# Editing a helical minibinder against an HTH cro/C1-type protein

We begin with an 83-residue minibinder that lays two helices against its target, an HTH cro/C1-type domain-containing protein.

Target sequence: MASLNVGNLGEYLREQRRQAQLSLRQLADAAGVANPYLSQIERGLRKPSADILQQLAKALRISAETLYVQAGILDERDRDEVETRAVILGDPSINERQKQVLLQIYDSFRKENAAEAEPADPSAPPGGDDAMHPTN

Starting binder: SLEALIERDKRRIRRLDRRIMRIEELIDEDEAEVARAGGPSRRSRRRERRRMAELREAVLEYLTTFRALEIRQRRLRRMRAAQ

This is the structural model for those sequences.
Amino acid sequence: MASLNVGNLGEYLREQRRQAQLSLRQLADAAGVANPYLSQIERGLRKPSADILQQLAKALRISAETLYVQAGILDERDRDEVETRAVILGDPSINERQKQVLLQIYDSFRKENAAEAEPADPSAPPGGDDAMHPTN
Amino acid sequence: SLEALIERDKRRIRRLDRRIMRIEELIDEDEAEVARAGGPSRRSRRRERRRMAELREAVLEYLTTFRALEIRQRRLRRMRAAQ
Repeated sequence: MASLNVGNLGEYLREQRRQAQLSLRQLADAAGVANPYLSQIERGLRKPSADILQQLAKALRISAETLYVQAGILDERDRDEVETRAVILGDPSINERQKQVLLQIYDSFRKENAAEAEPADPSAPPGGDDAMHPTN
Repeated sequence: SLEALIERDKRRIRRLDRRIMRIEELIDEDEAEVARAGGPSRRSRRRERRRMAELREAVLEYLTTFRALEIRQRRLRRMRAAQ
């Protein structure tokens, strides 16, 4: 299961619903979805759309980002990224062009820092560069 | 205007929801092909990684846009309440 890990997501949703002391019907009603549809989602038999997932998260008072982390699509660093980008986009004190520039810079630094956190192989030939002695 | 940005966000969210669904359909088709082939190959694993990267990017854009929409909607509500 490469996309949404629907089994893990469904179990997580059921667990969150039970912790909130909601029946299946109560959650379905709060999210605006049919009871059988939610039952299929919780059992991992149906993939919810992004809009349905948002409605479920809202009804459970959890973030949609958390659901995507549970589904294996996002990681925890992605949750922070979403918040940072959204705050920039929503800022009324800067214009749309300035927002685009800030987001590009942010993306560049995140890529730079992510590359530094991975094990680097400085001996690897970077396309025949002079990165390693004898690789001239 | 703030109202125009909100409507732009709503249109973008609908477009991204459809894109996510399409990527999910492609992943399902790829998995069916792997099953018919008797298991994954090097090519199918590379395609799977590409699909997952595409899905991740679309989901990030969707969530970011949705969060920005919420921020703008709250601001609009506050502005209208102050009138």

The binder's second helix supplies the core. Its Val59 rests against target Tyr68, Ile73 and Leu74, its Leu63 meets target Glu65, Tyr68 and Val82, and its Tyr62 hydrogen-bonds to target Ala50 and Asp51. Nearby binder arginines pair with acidic target residues. The first helix runs past target Asp51 and Lys47 toward the target's N-terminus.

All the structures and changes in binding we discuss are computed, and none has been checked by experiment. Each trial edits the best design so far, which we call the reference.

## Trial 1: Asp28→Gln and Val59→Trp

With Asp28→Gln and Val59→Trp, the design ranks lower. Neutral Gln28 gives up the salt bridge to target Lys47. Tryptophan reaches target Ala50 and Leu53 but leaves Leu74, which valine touched. Either loss could matter.

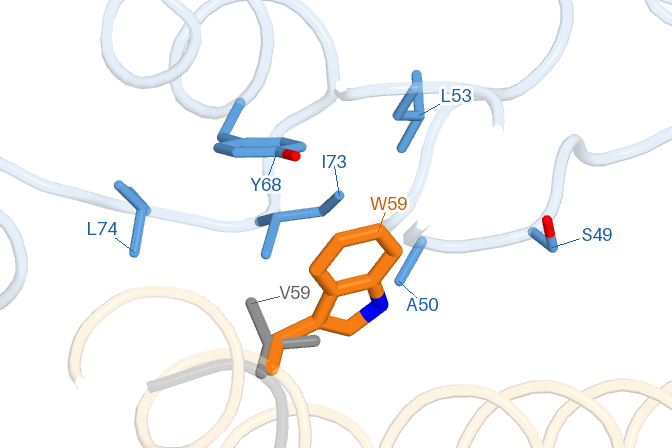
Val59→Trp, with the old side chain gray, the new one orange, and target residues including Ala50, Leu53 and Leu74 blue. Here and below, any dashes link polar atoms that lie close in one sampled model; the text follows the consensus of the predictions, so the two can differ.

## Trial 2: Val59→Tyr, Tyr62→Ser and Ile71→Tyr

Val59→Tyr, Tyr62→Ser and Ile71→Tyr make a far poorer predicted binder. Tyr59 also trades target Leu74 for Ala50, while Tyr71 keeps isoleucine's neighbours. The short Ser62 loses tyrosine's hydrogen bonds to target Ala50 and Asp51 and most of its packing, plausibly a major cost.

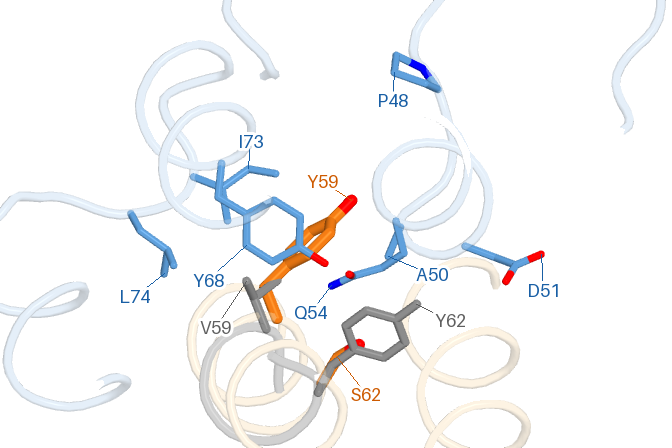
Val59→Tyr and Tyr62→Ser near target Ala50, Asp51, Gln54 and Tyr68.

## Trial 3: Met52→Pro and Phe66→Tyr

The pair Met52→Pro and Phe66→Tyr ranks higher and becomes the reference. Proline keeps methionine's contact with target Ala2 but drops Ser3. Tyr66 lies against target Gln54 as phenylalanine did. Its hydroxyl may suit that polar neighbourhood, but the contacts don't explain the gain.

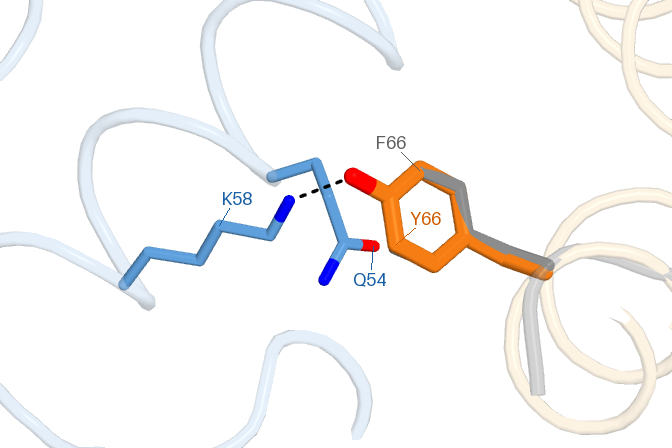
Phe66→Tyr beside target Gln54 and Lys58.

## Trial 4: Arg67→Asn and Ile71→Arg

Arg67→Asn and Ile71→Arg are predicted to be tolerated, without a gain, so the reference stays. The salt bridge to target Glu65 becomes a hydrogen bond, and position 71 shifts from target Ala86 to Val87. A new salt bridge between binder Glu70 and target Lys58 may compensate.

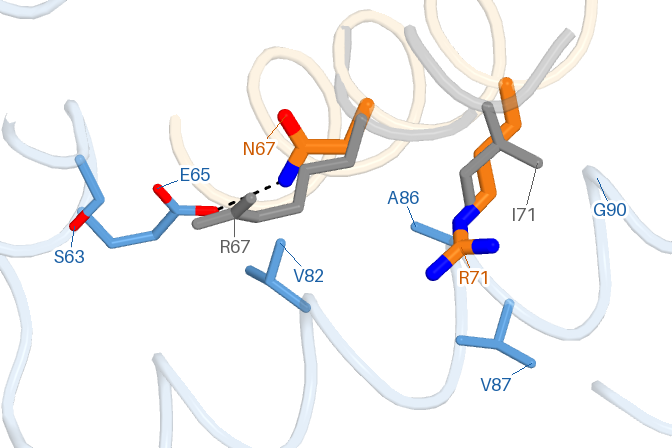
Arg67→Asn and Ile71→Arg with target Glu65, Ala86, Val87 and Gly90.

## Trial 5: Ile20→Met, Pro52→Trp and Leu63→His

Together, Ile20→Met, Pro52→Trp and Leu63→His rank far worse. Met20 settles against target Ala50, and Trp52 meets target Leu4 instead of Ala2. His63 loses target Ala64 and puts a polar ring beside Tyr68 and Val82, a setting that probably prefers leucine.

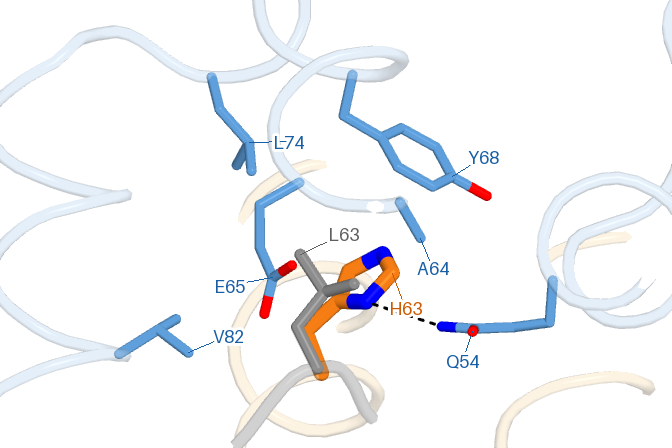
Leu63→His among target Ala64, Glu65, Tyr68 and Val82.

## Trial 6: Leu63→Tyr, Arg67→Met and Glu70→Trp

Leu63→Tyr, Arg67→Met and Glu70→Trp are predicted to be severely damaging. The binder cannot be placed reliably, so we have no new contacts to read. Crowding at position 63 and losing arginine's charge opposite target Glu65 are possible causes.

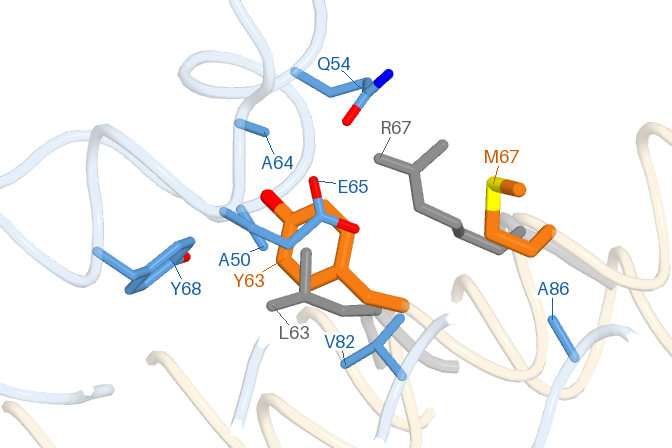
Leu63→Tyr and Arg67→Met with target Glu65, Tyr68, Val82 and Ala86.

## Trial 7: Arg49→Gly and Val59→Thr

Next, Arg49→Gly and Val59→Thr are expected to hurt. Threonine is about valine's size, but it brings a hydroxyl into a hydrophobic patch and loses target Leu74. Position 49 has no lasting target contact before or after, though glycine could loosen the helix.

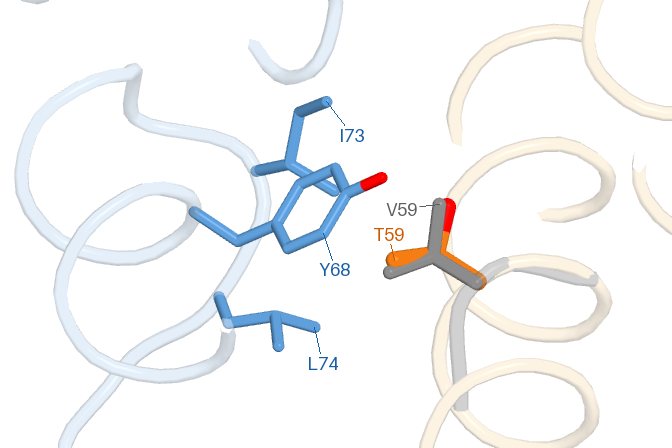
Val59→Thr against target Tyr68, Ile73 and Leu74.

## Trial 8: Asp17→Glu and Leu63→Phe

The design with Asp17→Glu and Leu63→Phe ranks far lower. The longer Glu17 loses aspartate's hydrogen bonds to the backbone of target Ala50 and Asp51. Phe63 keeps leucine's partners and adds target Leu74, but binder Tyr62 comes away from target Ala50. The larger ring may disturb how the helix sits.

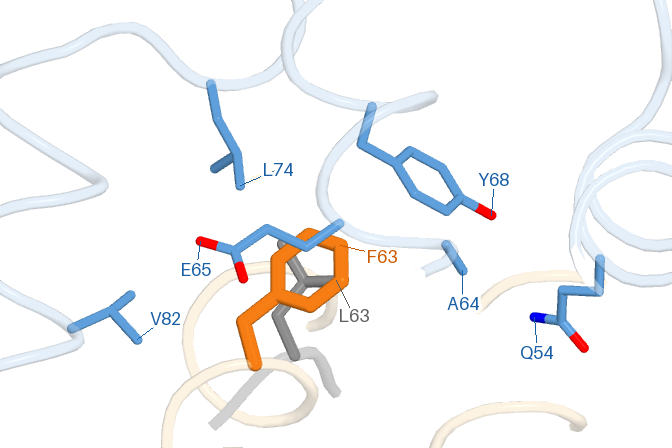
Leu63→Phe amid target Ala64, Tyr68, Leu74 and Val82.

## Trial 9: Ile27→Lys, Leu63→Met and Tyr66→Glu

Combining Ile27→Lys, Leu63→Met and Tyr66→Glu gives a much poorer predicted binder. Each keeps its target neighbours, so those contacts explain little. Elsewhere, binder Tyr62 loses its hydrogen bond to target Asp51, which may contribute, as may the missing ring at position 66.

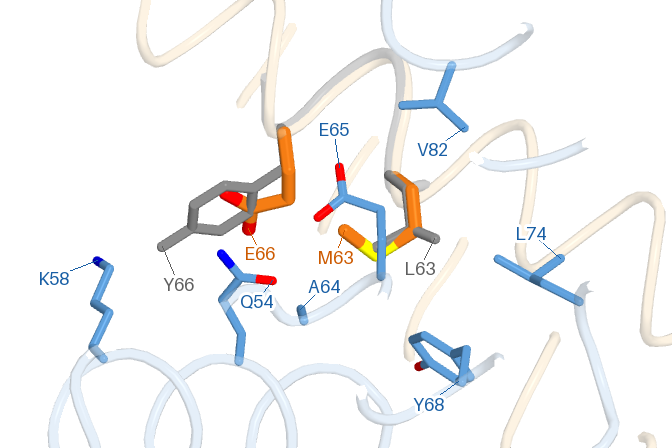
Leu63→Met and Tyr66→Glu near target Gln54, Lys58, Tyr68 and Val82.

## Trial 10: Glu24→Asp and Ile27→Val

Two shortening edits, Glu24→Asp and Ile27→Val, rank worse. Asp24 still touches target Lys47 but loses both that salt bridge and the hydrogen bond to the backbone of target Leu4. Position 27 moves from target Ser3 to Met1. Reach seems to matter at this end.

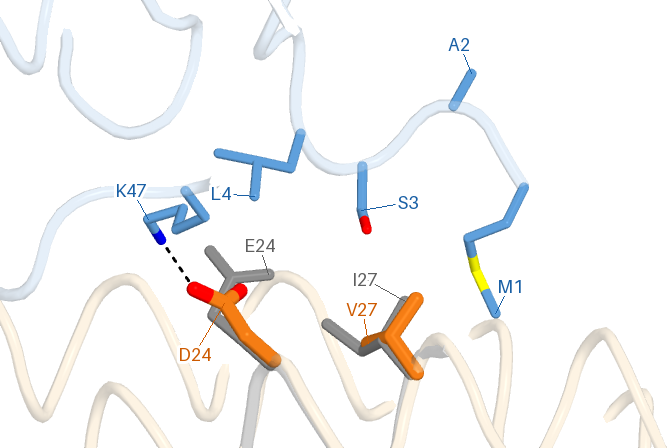
Glu24→Asp and Ile27→Val beside target Met1, Ser3, Leu4 and Lys47.

## Trial 11: Ile27→Leu, Leu55→Phe and Val59→Glu

Ile27→Leu, Leu55→Phe and Val59→Glu are expected to hurt badly. Leu27 shifts to target Met1, and Phe55 loses target Ser3 and Ile73. Glu59 gains a salt bridge to target Lys47 and a hydrogen bond to Tyr68, but leaves Ile73 and Leu74. The polar links apparently cannot make up for the lost hydrophobic packing.

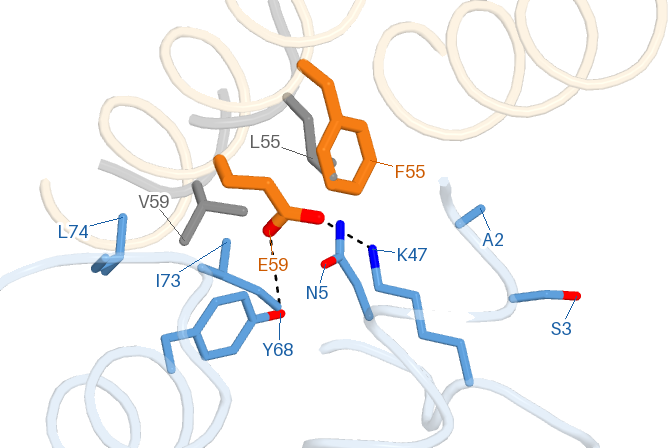
Val59→Glu and Leu55→Phe with target Lys47, Tyr68, Ile73 and Leu74.

## Trial 12: Leu5→Met and Thr64→Met

After Leu5→Met and Thr64→Met, the design ranks about the same, and neither edit is kept. Met64 adds target Val82 to its contact with Arg85, while binder positions 5 and 8 both let go of target Glu96. These changes may be minor, or they may cancel.

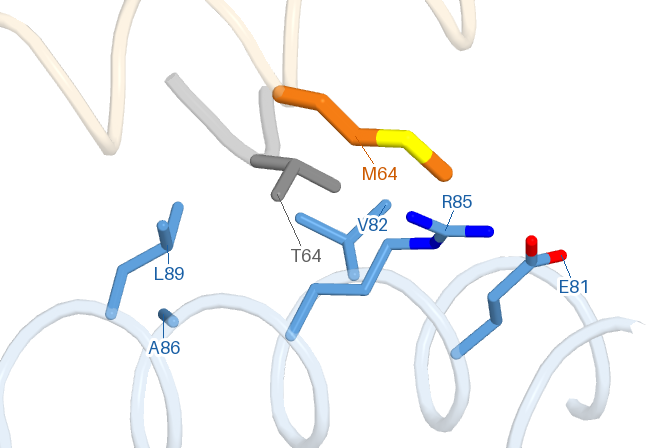
Thr64→Met next to target Val82 and Arg85.

## Trial 13: Glu48→Phe, Arg56→Trp and Leu60→Lys

The set Glu48→Phe, Arg56→Trp and Leu60→Lys ranks lower. Phe48 finds no stable partner. Trp56 contacts target Ile73, and Lys60 takes over arginine's salt bridges to target Asp78 and Glu81. The charge pairing survives, but leucine's contact with target Leu74 is gone, which may be the cost.

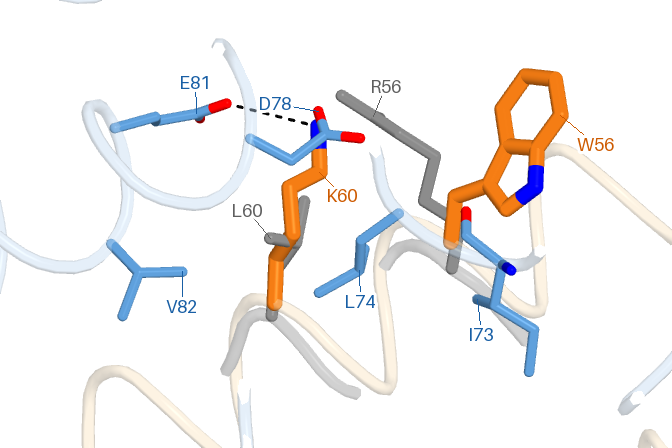
Leu60→Lys and Arg56→Trp near target Ile73, Leu74, Asp78 and Glu81.

## Trial 14: Arg8→Lys and Arg67→Asn

Arg8→Lys with Arg67→Asn ranks roughly level with the reference, which stays. Lys8 loses the salt bridge to target Glu96, and Asn67 again offers target Glu65 a hydrogen bond in place of a charge pair. Neither salt bridge looks essential.

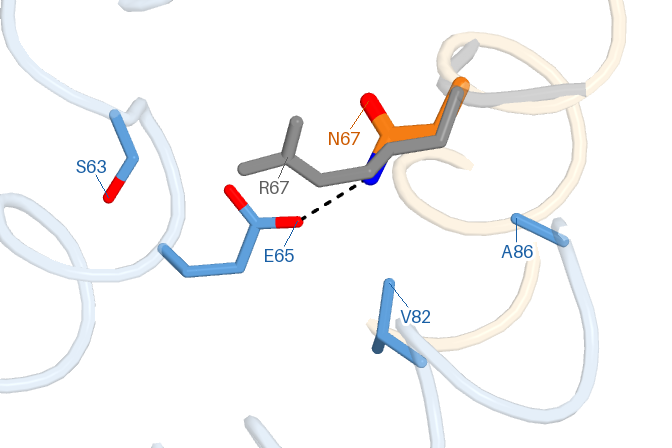
Arg67→Asn with target Glu65, Val82 and Ala86.

## Trial 15: Leu5→His and Glu70→Pro

Leu5→His and Glu70→Pro are predicted to be damaging. His5 still touches target Glu96, and Glu70 only grazed target Gln54 and Lys58, so little is lost directly. Proline may distort the helix here, and binder Tyr62 does lose its hydrogen bond to target Asp51.

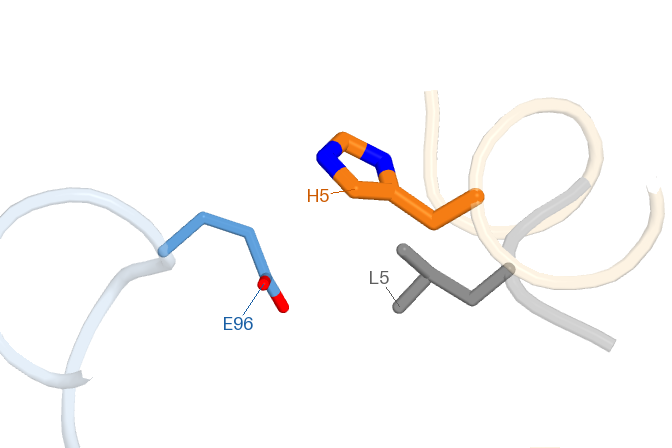
Leu5→His beside target Glu96.

## Trial 16: Arg8→Asn, Tyr66→His and Arg72→Tyr

Arg8→Asn, Tyr66→His and Arg72→Tyr leave the ranking about unchanged and are not carried forward. The arginines' salt bridges to target Glu96 disappear, suggesting that this edge matters little. Tyr72 keeps the hydrogen bond to the backbone of target Leu89, and His66 keeps a ring against target Gln54.

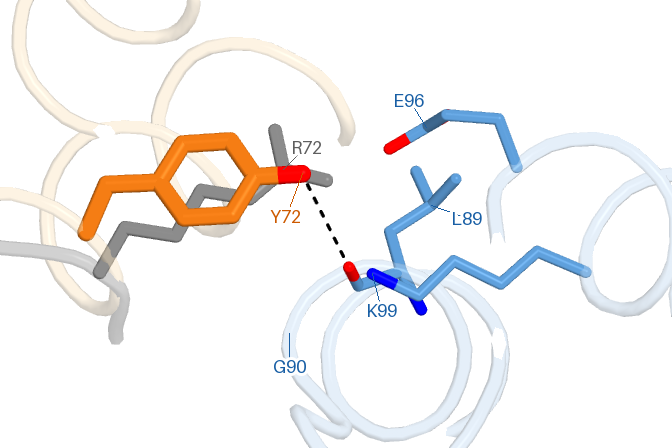
Arg72→Tyr among target Leu89, Gly90, Glu96 and Lys99.

## Trial 17: Asp17→Asn, Glu24→Tyr and Pro52→Met

Asp17→Asn, Glu24→Tyr and Pro52→Met give a better predicted binder, and all are kept. Asn17 preserves the hydrogen bonds to the backbone of target Ala50 and Asp51, and replaces a close approach of like charges with a hydrogen bond to Asp51. Tyr24 lies against target Leu4 and Lys47, giving up glutamate's polar links to them. The restored Met52 reaches beyond target Ala2 to Ser3, Leu4 and Ile73. Less repulsion and broader packing may both help, but we cannot separate them.

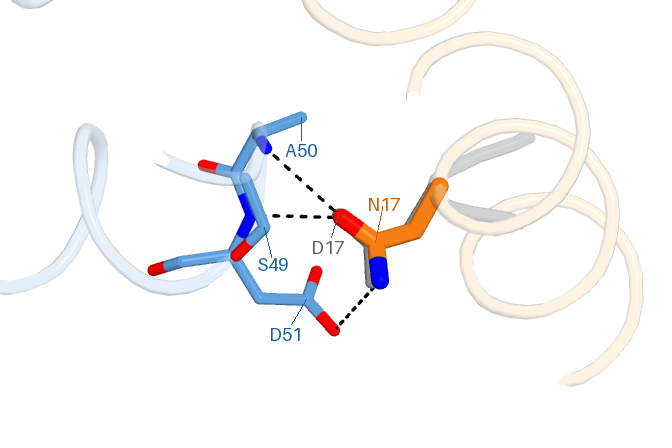
Asp17→Asn beside target Ser49, Ala50 and Asp51.

## What this target wants

That last design is the best overall: SLEALIERDKRRIRRLNRRIMRIYELIDEDEAEVARAGGPSRRSRRRERRRMAELREAVLEYLTTYRALEIRQRRLRRMRAAQ

It differs from the start by Asp17→Asn, Glu24→Tyr and Phe66→Tyr, ranks far higher, and has a confidently predicted interface.

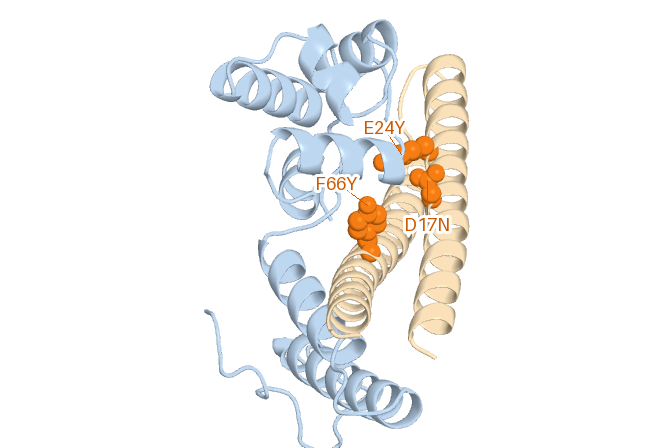
The final complex, with the target pale blue, the binder pale orange, and side chains that differ from the start as orange spheres.

The predictions favor a compact hydrophobic core, with binder Val59, Leu60 and Leu63 covering target Tyr68, Ile73, Leu74 and Val82. Every replacement of Val59 loses target Leu74 and comes with a lower rank, and every design replacing Leu63 ranks far lower, although other edits always accompany these changes.

Around that core, they favor binder Tyr62 hydrogen-bonded to target Asp51, a short neutral amide at binder position 17, and a ring at binder position 66 against target Gln54. Toward the target's N-terminus, side chains with reach, such as the binder's Tyr24 and Met52, appear to suit. The salt bridges from binder positions 8, 67 and 72 look replaceable.

The predictions argue against bulky rings or polar groups at binder positions 59 and 63, shrinking Tyr62, and helix-weakening residues such as Gly49 or Pro70. Extra contacts are not expected to help if they come at the expense of the core's fit.